Replacements in an antibody Fv against a GST N-terminal domain-containing protein

The target was a bacterial GST N-terminal domain-containing protein: MSNVIVYTLRNCPTCDVARAALRERGIEFEERRVDENEEWWEEALKYAFTVPIIIWDEDDVEVGWEGDHG

The starting Fv, numbered sequentially along VH and along VL, was: VH: QVQLVQSGAEVKKPGSSVKVSCKASGGTITDSPPHWVRQAPGQGLEWMGIIIPIRGENYYNQRFKGRVTITADESTSTAYMELSSLRSEDTAVYYCARVLLDEDQYYMRLVWGQGTLVTVSS VL: DIVMTQTPLSLSVTPGQPASISCRSSQSLQASNGYSNLHWYLQKPGQSPQLLIYEASNRSSGVPDRFSGSGSGTDFTLKISRVEAEDVGVYYCMQQHENIWTFGQGTKLEIK

Predicted complex (target, then binder):
């Protein structure tokens, strides 16, 4: 069971790269598209103003992917 | 284009209350509720708070503990900030500011209302 | 509570010269991978604040490359490589942590 959560947006190239990388590594994750859900939008804003946001676990938050965002 | 339009200037006496409105012209106010920030004459920006109705959460600057109430009315696309027990030190311009997605740059940026001057004098 | 301290609070600069503004947080602003939720705003006279730098070092769209941000942990710096007349105003650092915003006191930049 995966505990990884990824906050993303539609039309986000860095989100696409991150998603592909996680899939290639065999990491299961729950994607939360903030443009599709107001609750996820507000959840993501607790962490950052940019996507992707990866929650590896409750205390391990990564903002961006490999130095990029958007 | 998204705009936040605030209510007009007010003159108040110490001990009274003021309620400033902030109306959104694009989208609903509850989807991205505004933060409230004030700026006393010649002073810096001071964050007041925000509510997040969809999550049932509220966050207030403890400096204003018990004096600030922020509400929103989705049917009118309007947010409100009420400050009670006014003092002369509360004379300031009060802003609402909303976080919006910049779809071209894939980051969230602030959109500010025009500000509402509240003068507290006896 | 997080306290954001800016220095200097006032800065008078000859056009064409550099300027540097420091912001210090009472506690670290970093995410696990080293990103910081620290942002720089400019409030020009008579205007609402505008975003210059987000997440410590990223220039907002339309911001000239003479503006740069740096720093990590608790110490952050905004630099203007060549100050222009249009840069006049008050500069604020702001920490975002969850849904809470904390502003520095502001640094007023003037042209001498």
């Amino acid at each position: 069971m995966s505990n990884v959560i990824v906050y993303t947006l539609r039309n986000c190239p860095t989100c696409d790269v991150a998603r592909a990388a996680l899939r290639e590594r065999g990491i299961e994750f729950e994607e939360r598209r903030v443009d599709e859900n107001e609750e996820w939008w507000e959840e993501a804003l607790k962490y950052a103003f940019t996507v992707p946001i990866i929650i590896w676990d409750e205390d391990d938050v990564e903002v961006g992917w490999e130095g990029d965002h958007g | 284009q998204v705009q936040l339009v605030q209510s007009g200037a007010e003159v108040k006496k110490p001990g009274s209350s003021v309620k400033v409105s902030c109306k959104a012209s694009g989208g609903t106010i509850t989807d991205s509720p505004p933060h409230w920030v004030r700026q006393a004459p010649g002073q810096g920006l001071e964050w007041m708070g925000i509510i997040i109705p969809i999550r049932g959460e509220n966050y207030y600057n403890q400096r204003f503990k018990g004096r600030v109430t922020i509400t929103a009315d989705e049917s009118t696309s309007t947010a409100y900030m009420e400050l009670s027990s006014l003092r002369s030190e509360d004379t300031a311009v009060y802003y609402c500011a909303r976080v919006l997605l910049d779809e071209d740059q894939y980051y969230m940026r602030l959109v500010w209302g025009q500000g509402t001057l509240v003068t507290v004098s006896s | 509570d997080i306290v954001m301290t800016q220095t200097p609070l006032s800065l008078s600069v000859t056009p064409g010269q550099p300027a540097s503004i420091s912001c210090r947080s009472s506690q670290s602003l970093q995410a696990s991978n080293g990103y910081s939720n620290l942002h720089w705003y400019l409030q020009k006279p008579g205007q609402s604040p505008q975003l210059l730098i987000y997440e410590a070092s990223n220039r907002s769209s339309g911001v000239p490359d003479r503006f740069s941000g740096s720093g990590s942990g608790t110490d952050f710096t905004l630099k203007i490589s060549r100050v222009e007349a249009e840069d006049v105003g008050v500069y604020y650092c702001m920490q975002q942590h969850e849904n809470i915003w904390t502003f520095g006191q502001g640094t007023k930049l003037e042209i001498k």

All structures, and every verdict on whether binding rose, fell or held, were computed rather than measured.

The first step put alanine in place of VH Ile54, in CDR-H2, and ranked level with the parent sequence (the best design so far, here the starting Fv). Neither version had a reliable placement on the target, so contacts could not be compared. Isoleucine stayed.

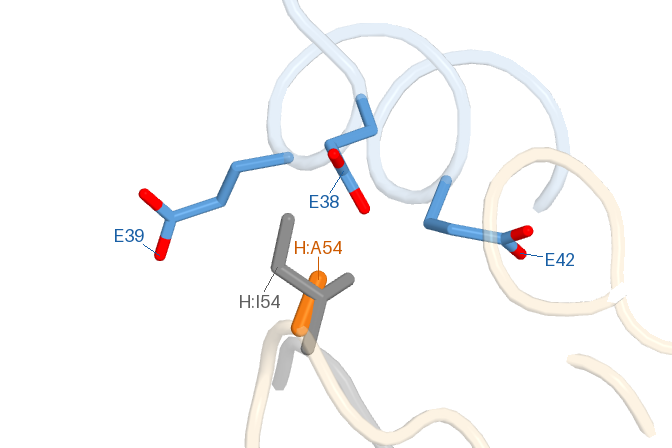
Alanine in place of VH Ile54 near target Glu38, Glu39 and Glu42, with the old side chain gray, the new one orange and target residues blue. The close-ups each come from a single predicted structure, whose polar contacts are dashed; the description keeps to bonds found in a majority of the models.

Glutamate in place of VL Asn33, in CDR-L1, ranked lower and was dropped. The binding geometry remained too uncertain to suggest a cause.

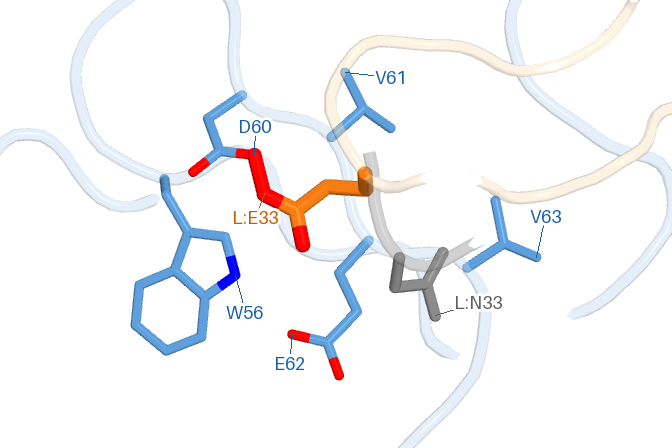
Glutamate in place of VL Asn33, with target Asp60, Glu62 and Val63.

With leucine in place of VH Arg55, in CDR-H2, predicted affinity increased. The Fv now took up a credible position, with the leucine against Glu39 and Glu42 on a target helix. Arginine might have seemed the natural partner for these acids, but glutamate also has a short hydrocarbon stem, which leucine may have covered better. This variant became the parent sequence.

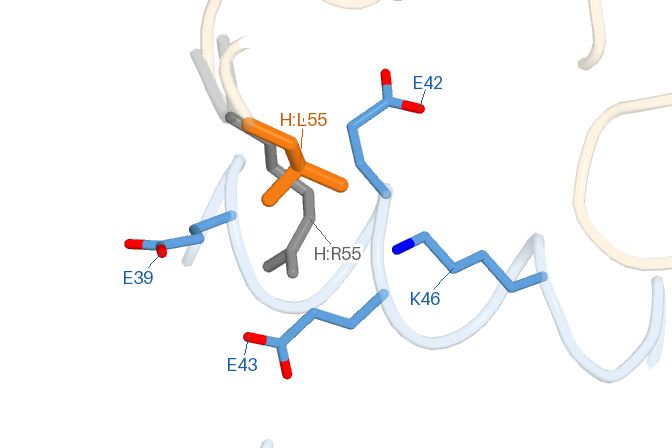
Leucine in place of VH Arg55, with target Glu39, Glu42, Glu43 and Lys46.

Tyrosine in place of VL Asn58, in CDR-L2, left predicted affinity essentially unchanged. The asparagine had only grazed target His69, whereas tyrosine rested on it and hydrogen-bonded to the backbone of target Gly67. Extra contact with this loop apparently added little, and the replacement was not kept.

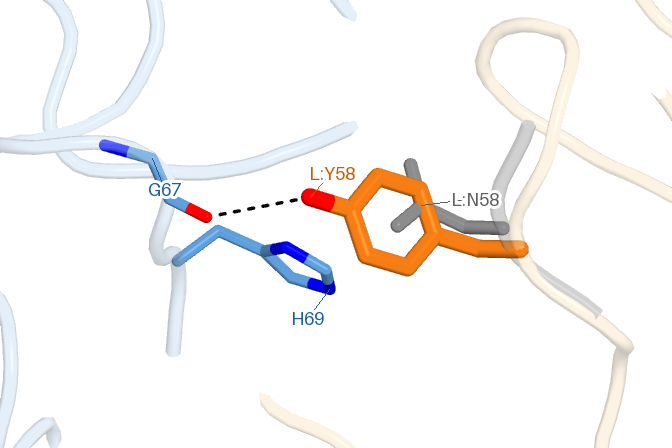
Tyrosine in place of VL Asn58, with target Gly67 and His69.

The next step combined proline in place of VH Asp31, phenylalanine in place of VH Met108 and histidine in place of VL Gln96, and was predicted to boost binding. In CDR-H1, the aspartate had held a negative charge close to target Glu38; proline removed that likely repulsion and lay against target Glu38 and Trp41, while the backbone of neighboring VH Ser32 gained a hydrogen bond to target Glu42. In CDR-H3, phenylalanine kept the methionine's contacts with target Trp41, Leu45 and Phe49, including a main-chain hydrogen bond with Phe49. In CDR-L3, histidine gave up a hydrogen bond to the backbone of target Leu45 but touched Ala48 as well as Phe49. All three were carried forward, though this step could not separate their contributions.

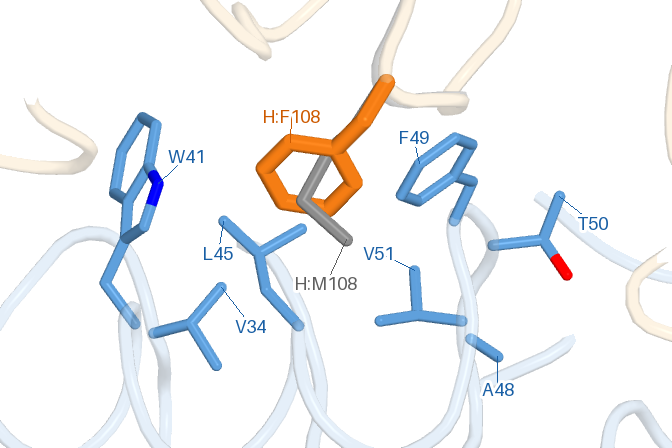
Phenylalanine in place of VH Met108, with target Trp41, Leu45 and Phe49.

A variant with tyrosine in place of VH Thr30, lysine in place of VH Ser32 and valine in place of VL Glu55 ranked far lower. Tyrosine traded a hydrogen bond to target Glu38 for contact with target Trp41, which VH Pro31 no longer touched. Valine lost the glutamate's contact with target Thr50. Lysine reached Trp41 too and formed a salt bridge with target Glu42, but that did not rescue the combination. Crowding in CDR-H1 or the loss in CDR-L2 may have been responsible, and the set was discarded.

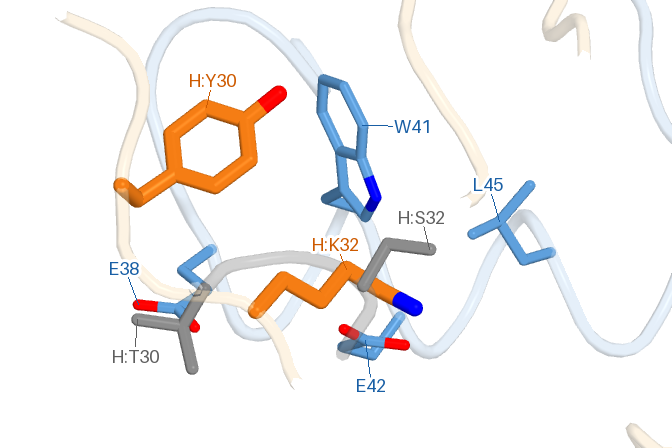
Lysine in place of VH Ser32 and tyrosine in place of VH Thr30, with target Glu38, Trp41 and Glu42 and the old binder laid onto the new pose.

Phenylalanine in place of VH Ile29, serine in place of VH Pro53, arginine in place of VH Tyr107 and isoleucine in place of VL Tyr35 together increased predicted affinity. The first two positions made no lasting contact with the target before or after. Arginine settled against target Thr50, where tyrosine had only brushed Phe49 and Thr50, and isoleucine kept contact with target Val63 while losing Ala48. CDR-H1 also fitted more closely: VH Thr30 leaned on target Glu38, VH Pro31 reached target Glu42, and VH Ser32 now bonded to Glu42 through its side chain instead of its backbone. The benefit may therefore have been partly indirect. All four replacements entered the parent sequence.

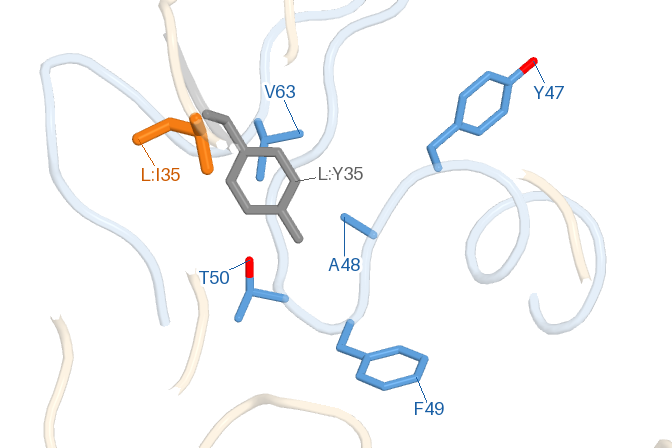
Isoleucine in place of VL Tyr35, with target Ala48, Phe49 and Val63.

Leucine in place of VH Ile52, in CDR-H2, was predicted to diminish binding. Both isomers touched target Glu42, but with leucine that glutamate bonded to the backbone of VH Ile54 and Leu55 and parted from VH Pro31 and Ser32. The salt bridge between VH Glu103 and target Arg10 also disappeared. Isoleucine, which branches closer to the backbone, perhaps supported a better arrangement of its neighbors, and it was retained.

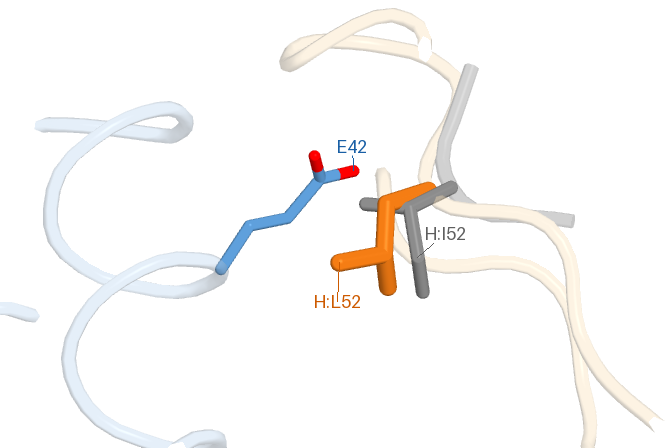
Leucine in place of VH Ile52, with target Glu42.

With alanine in place of VH Ile54, leucine in place of VL Ala31 and glutamate in place of VL Asn33, predicted affinity decreased. Isoleucine had spanned target Glu38, Glu39 and Glu42, whereas alanine reached only Glu38. Leucine stayed on target Val63. The asparagine had touched target Glu62 and bonded to the Val63 backbone; glutamate did neither, possibly repelled by the acidic strand. VL Ser32 took over those contacts but let go of target Asp60 and its main-chain pairing with Val61. None of the three was kept.

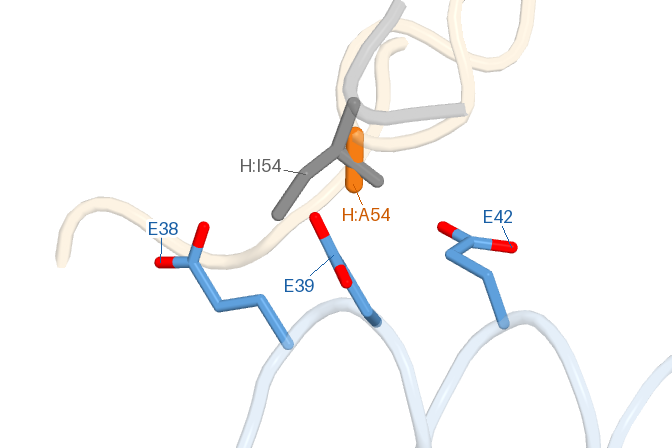
Alanine in place of VH Ile54, with target Glu38, Glu39 and Glu42.

Leucine in place of VL Gln30, in CDR-L1, ranked far below the parent sequence and was rejected. Neither residue steadily touched the target. VL Asn37 lost its contact with target Ala48, but the contacts did not explain so large a drop.

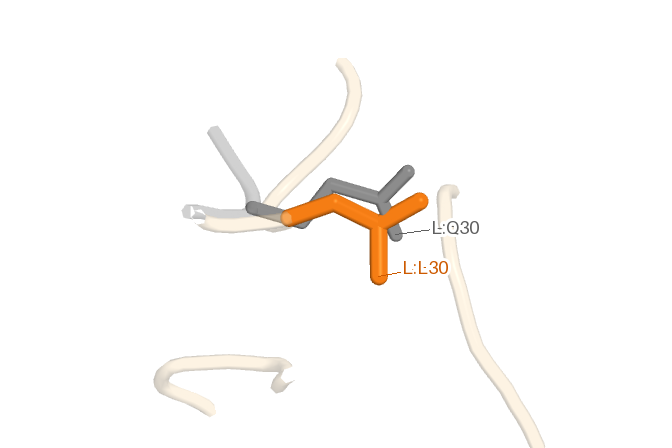
Leucine in place of VL Gln30, with no target residue near enough to be drawn.

Tried alone, leucine in place of VL Ala31 lowered predicted affinity. It touched target Val61 in addition to Val63, but VL Ile35 came away from Val63 and VH Leu110 from target Phe49. The larger side chain seemed to gain its contact at the expense of others, and alanine stayed.

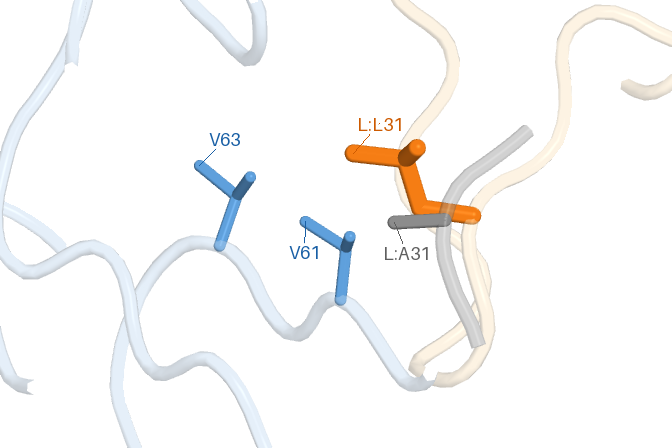
Leucine in place of VL Ala31, with target Val61 and Val63.

Methionine in place of VH Phe108, a return to the starting residue, was predicted to diminish binding sharply. It met the same target residues, Trp41, Leu45 and Phe49, and kept the main-chain hydrogen bond. However, VH Pro31, Leu101 and Tyr106 lost touch with target Glu42, Asp35 and Leu9, respectively. The rigid ring probably filled this aromatic patch and steadied CDR-H3 better than a flexible chain did. This step isolated the value of phenylalanine, which was retained.

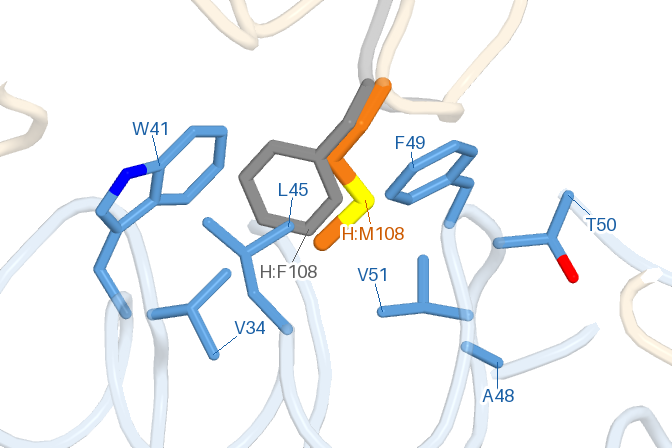
Methionine in place of VH Phe108, with target Trp41, Leu45 and Phe49.

Alanine in place of VH Pro31 ranked lower and was set aside. It still touched target Trp41, and its backbone hydrogen-bonded to that residue, but the proline's contacts with target Glu38 and Glu42 were gone. Since alanine is also uncharged, proline apparently offered more than the removal of an acid, perhaps through its ring surface or its restraint on the loop.

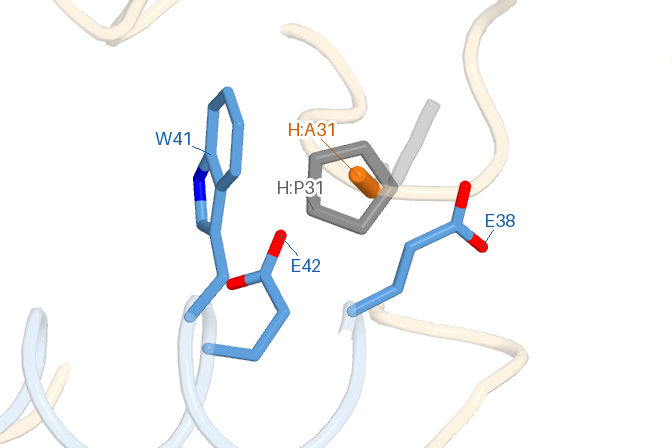
Alanine in place of VH Pro31, with target Glu38, Trp41 and Glu42.

With phenylalanine in place of VH Ser32, leucine in place of VH Ile52 and isoleucine in place of VH Glu103, predicted affinity decreased steeply. Phenylalanine covered target Glu38, Trp41 and Glu42 but could not make the serine's hydrogen bond. Leucine remained on Glu42, and isoleucine reduced the salt bridge with target Arg10 to simple contact. VH Glu57 also lost its salt bridge with target Lys46. Added hydrophobic surface seemed a poor substitute for these polar pairings, and the parent sequence stood.

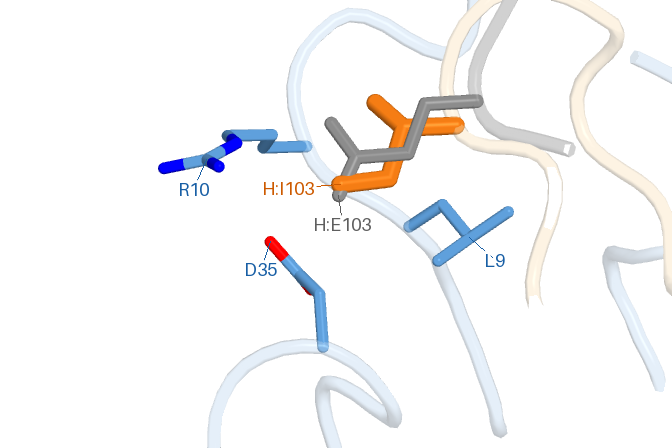
Isoleucine in place of VH Glu103, with target Leu9, Arg10 and Asp35.

Another step put leucine in place of VH Ser32, alanine in place of VH Glu103, methionine in place of VH Phe108 and lysine in place of VL Asn33, and ranked much lower. It removed side chains that had engaged target Glu42, Arg10, the patch around Phe49 and the Val63 backbone. The Fv could no longer be placed reliably, so no single replacement could be blamed, and all were dropped.

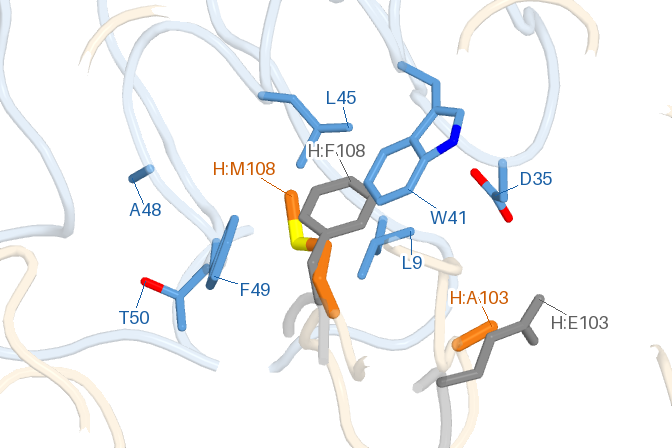
Methionine in place of VH Phe108 and alanine in place of VH Glu103, with target Leu9, Trp41, Leu45 and Phe49.

Isoleucine in place of VH Ser32, aspartate in place of VL Asn58 and serine in place of VL Glu98 were together predicted to diminish binding greatly. Aspartate gained a hydrogen bond to target His69, and serine preserved the main-chain bond with target Lys46. Isoleucine lay against target Glu42 and Leu45 without the former hydrogen bond, while VH Pro31 lost Glu42 and VH Ile54 and Leu55 lost target Glu39. Bulk at VH position 32 was a plausible but unproven cause. The set was not adopted.

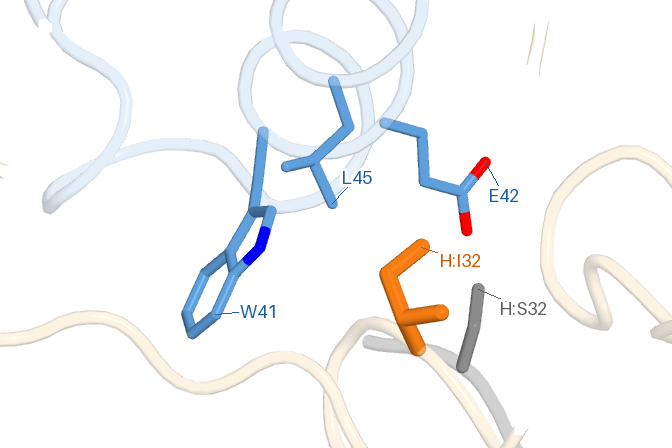
Isoleucine in place of VH Ser32, with target Trp41, Glu42 and Leu45.

The best design overall came from the seventh step and carried VH Phe29, Pro31, Ser53, Leu55, Arg107 and Phe108 with VL Ile35 and His96. It ranked far higher than the start, and its interface was predicted with moderate confidence.

Its sequence was: VH: QVQLVQSGAEVKKPGSSVKVSCKASGGTFTPSPPHWVRQAPGQGLEWMGIIISILGENYYNQRFKGRVTITADESTSTAYMELSSLRSEDTAVYYCARVLLDEDQYRFRLVWGQGTLVTVSS VL: DIVMTQTPLSLSVTPGQPASISCRSSQSLQASNGISNLHWYLQKPGQSPQLLIYEASNRSSGVPDRFSGSGSGTDFTLKISRVEAEDVGVYYCMQHHENIWTFGQGTKLEIK

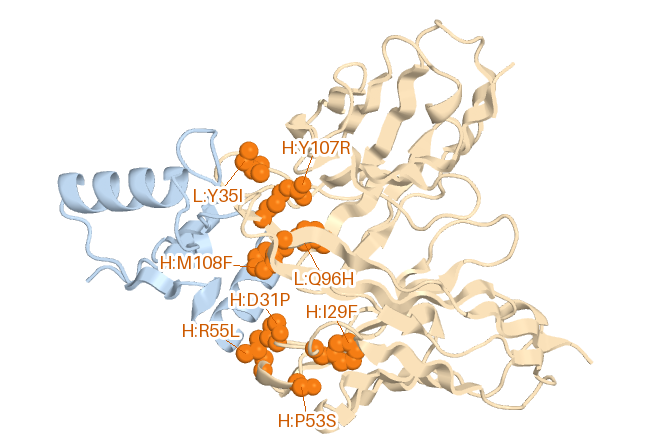
The whole final complex, with the target pale blue, the binder pale orange and side chains that differ from the start as orange spheres.

Against this target, the predictions favored an aromatic ring at VH 108 on the patch formed by target Trp41, Leu45 and Phe49. Along the acidic helix face of target Glu38, Glu39 and Glu42, they favored uncharged, closely fitting residues: proline at VH 31, isoleucine at VH 52, leucine at VH 55 and probably a small hydrogen-bond donor at VH 32. The preferred model also paired VH Glu57 and Glu103 with target Lys46 and Arg10, and met the target strand from Asp60 to Val63 with the small or neutral polar VL Ala31, Ser32 and Asn33.

The predictions argued against leucine at VL 30 or 31 and glutamate at VL 33. Larger residues at VH 32 and loss of the acid at VH 103 also fared badly, though only ever tested alongside other replacements. Overall, the predictions favored preserving the fit of neighboring residues over adding contacts through a bigger side chain.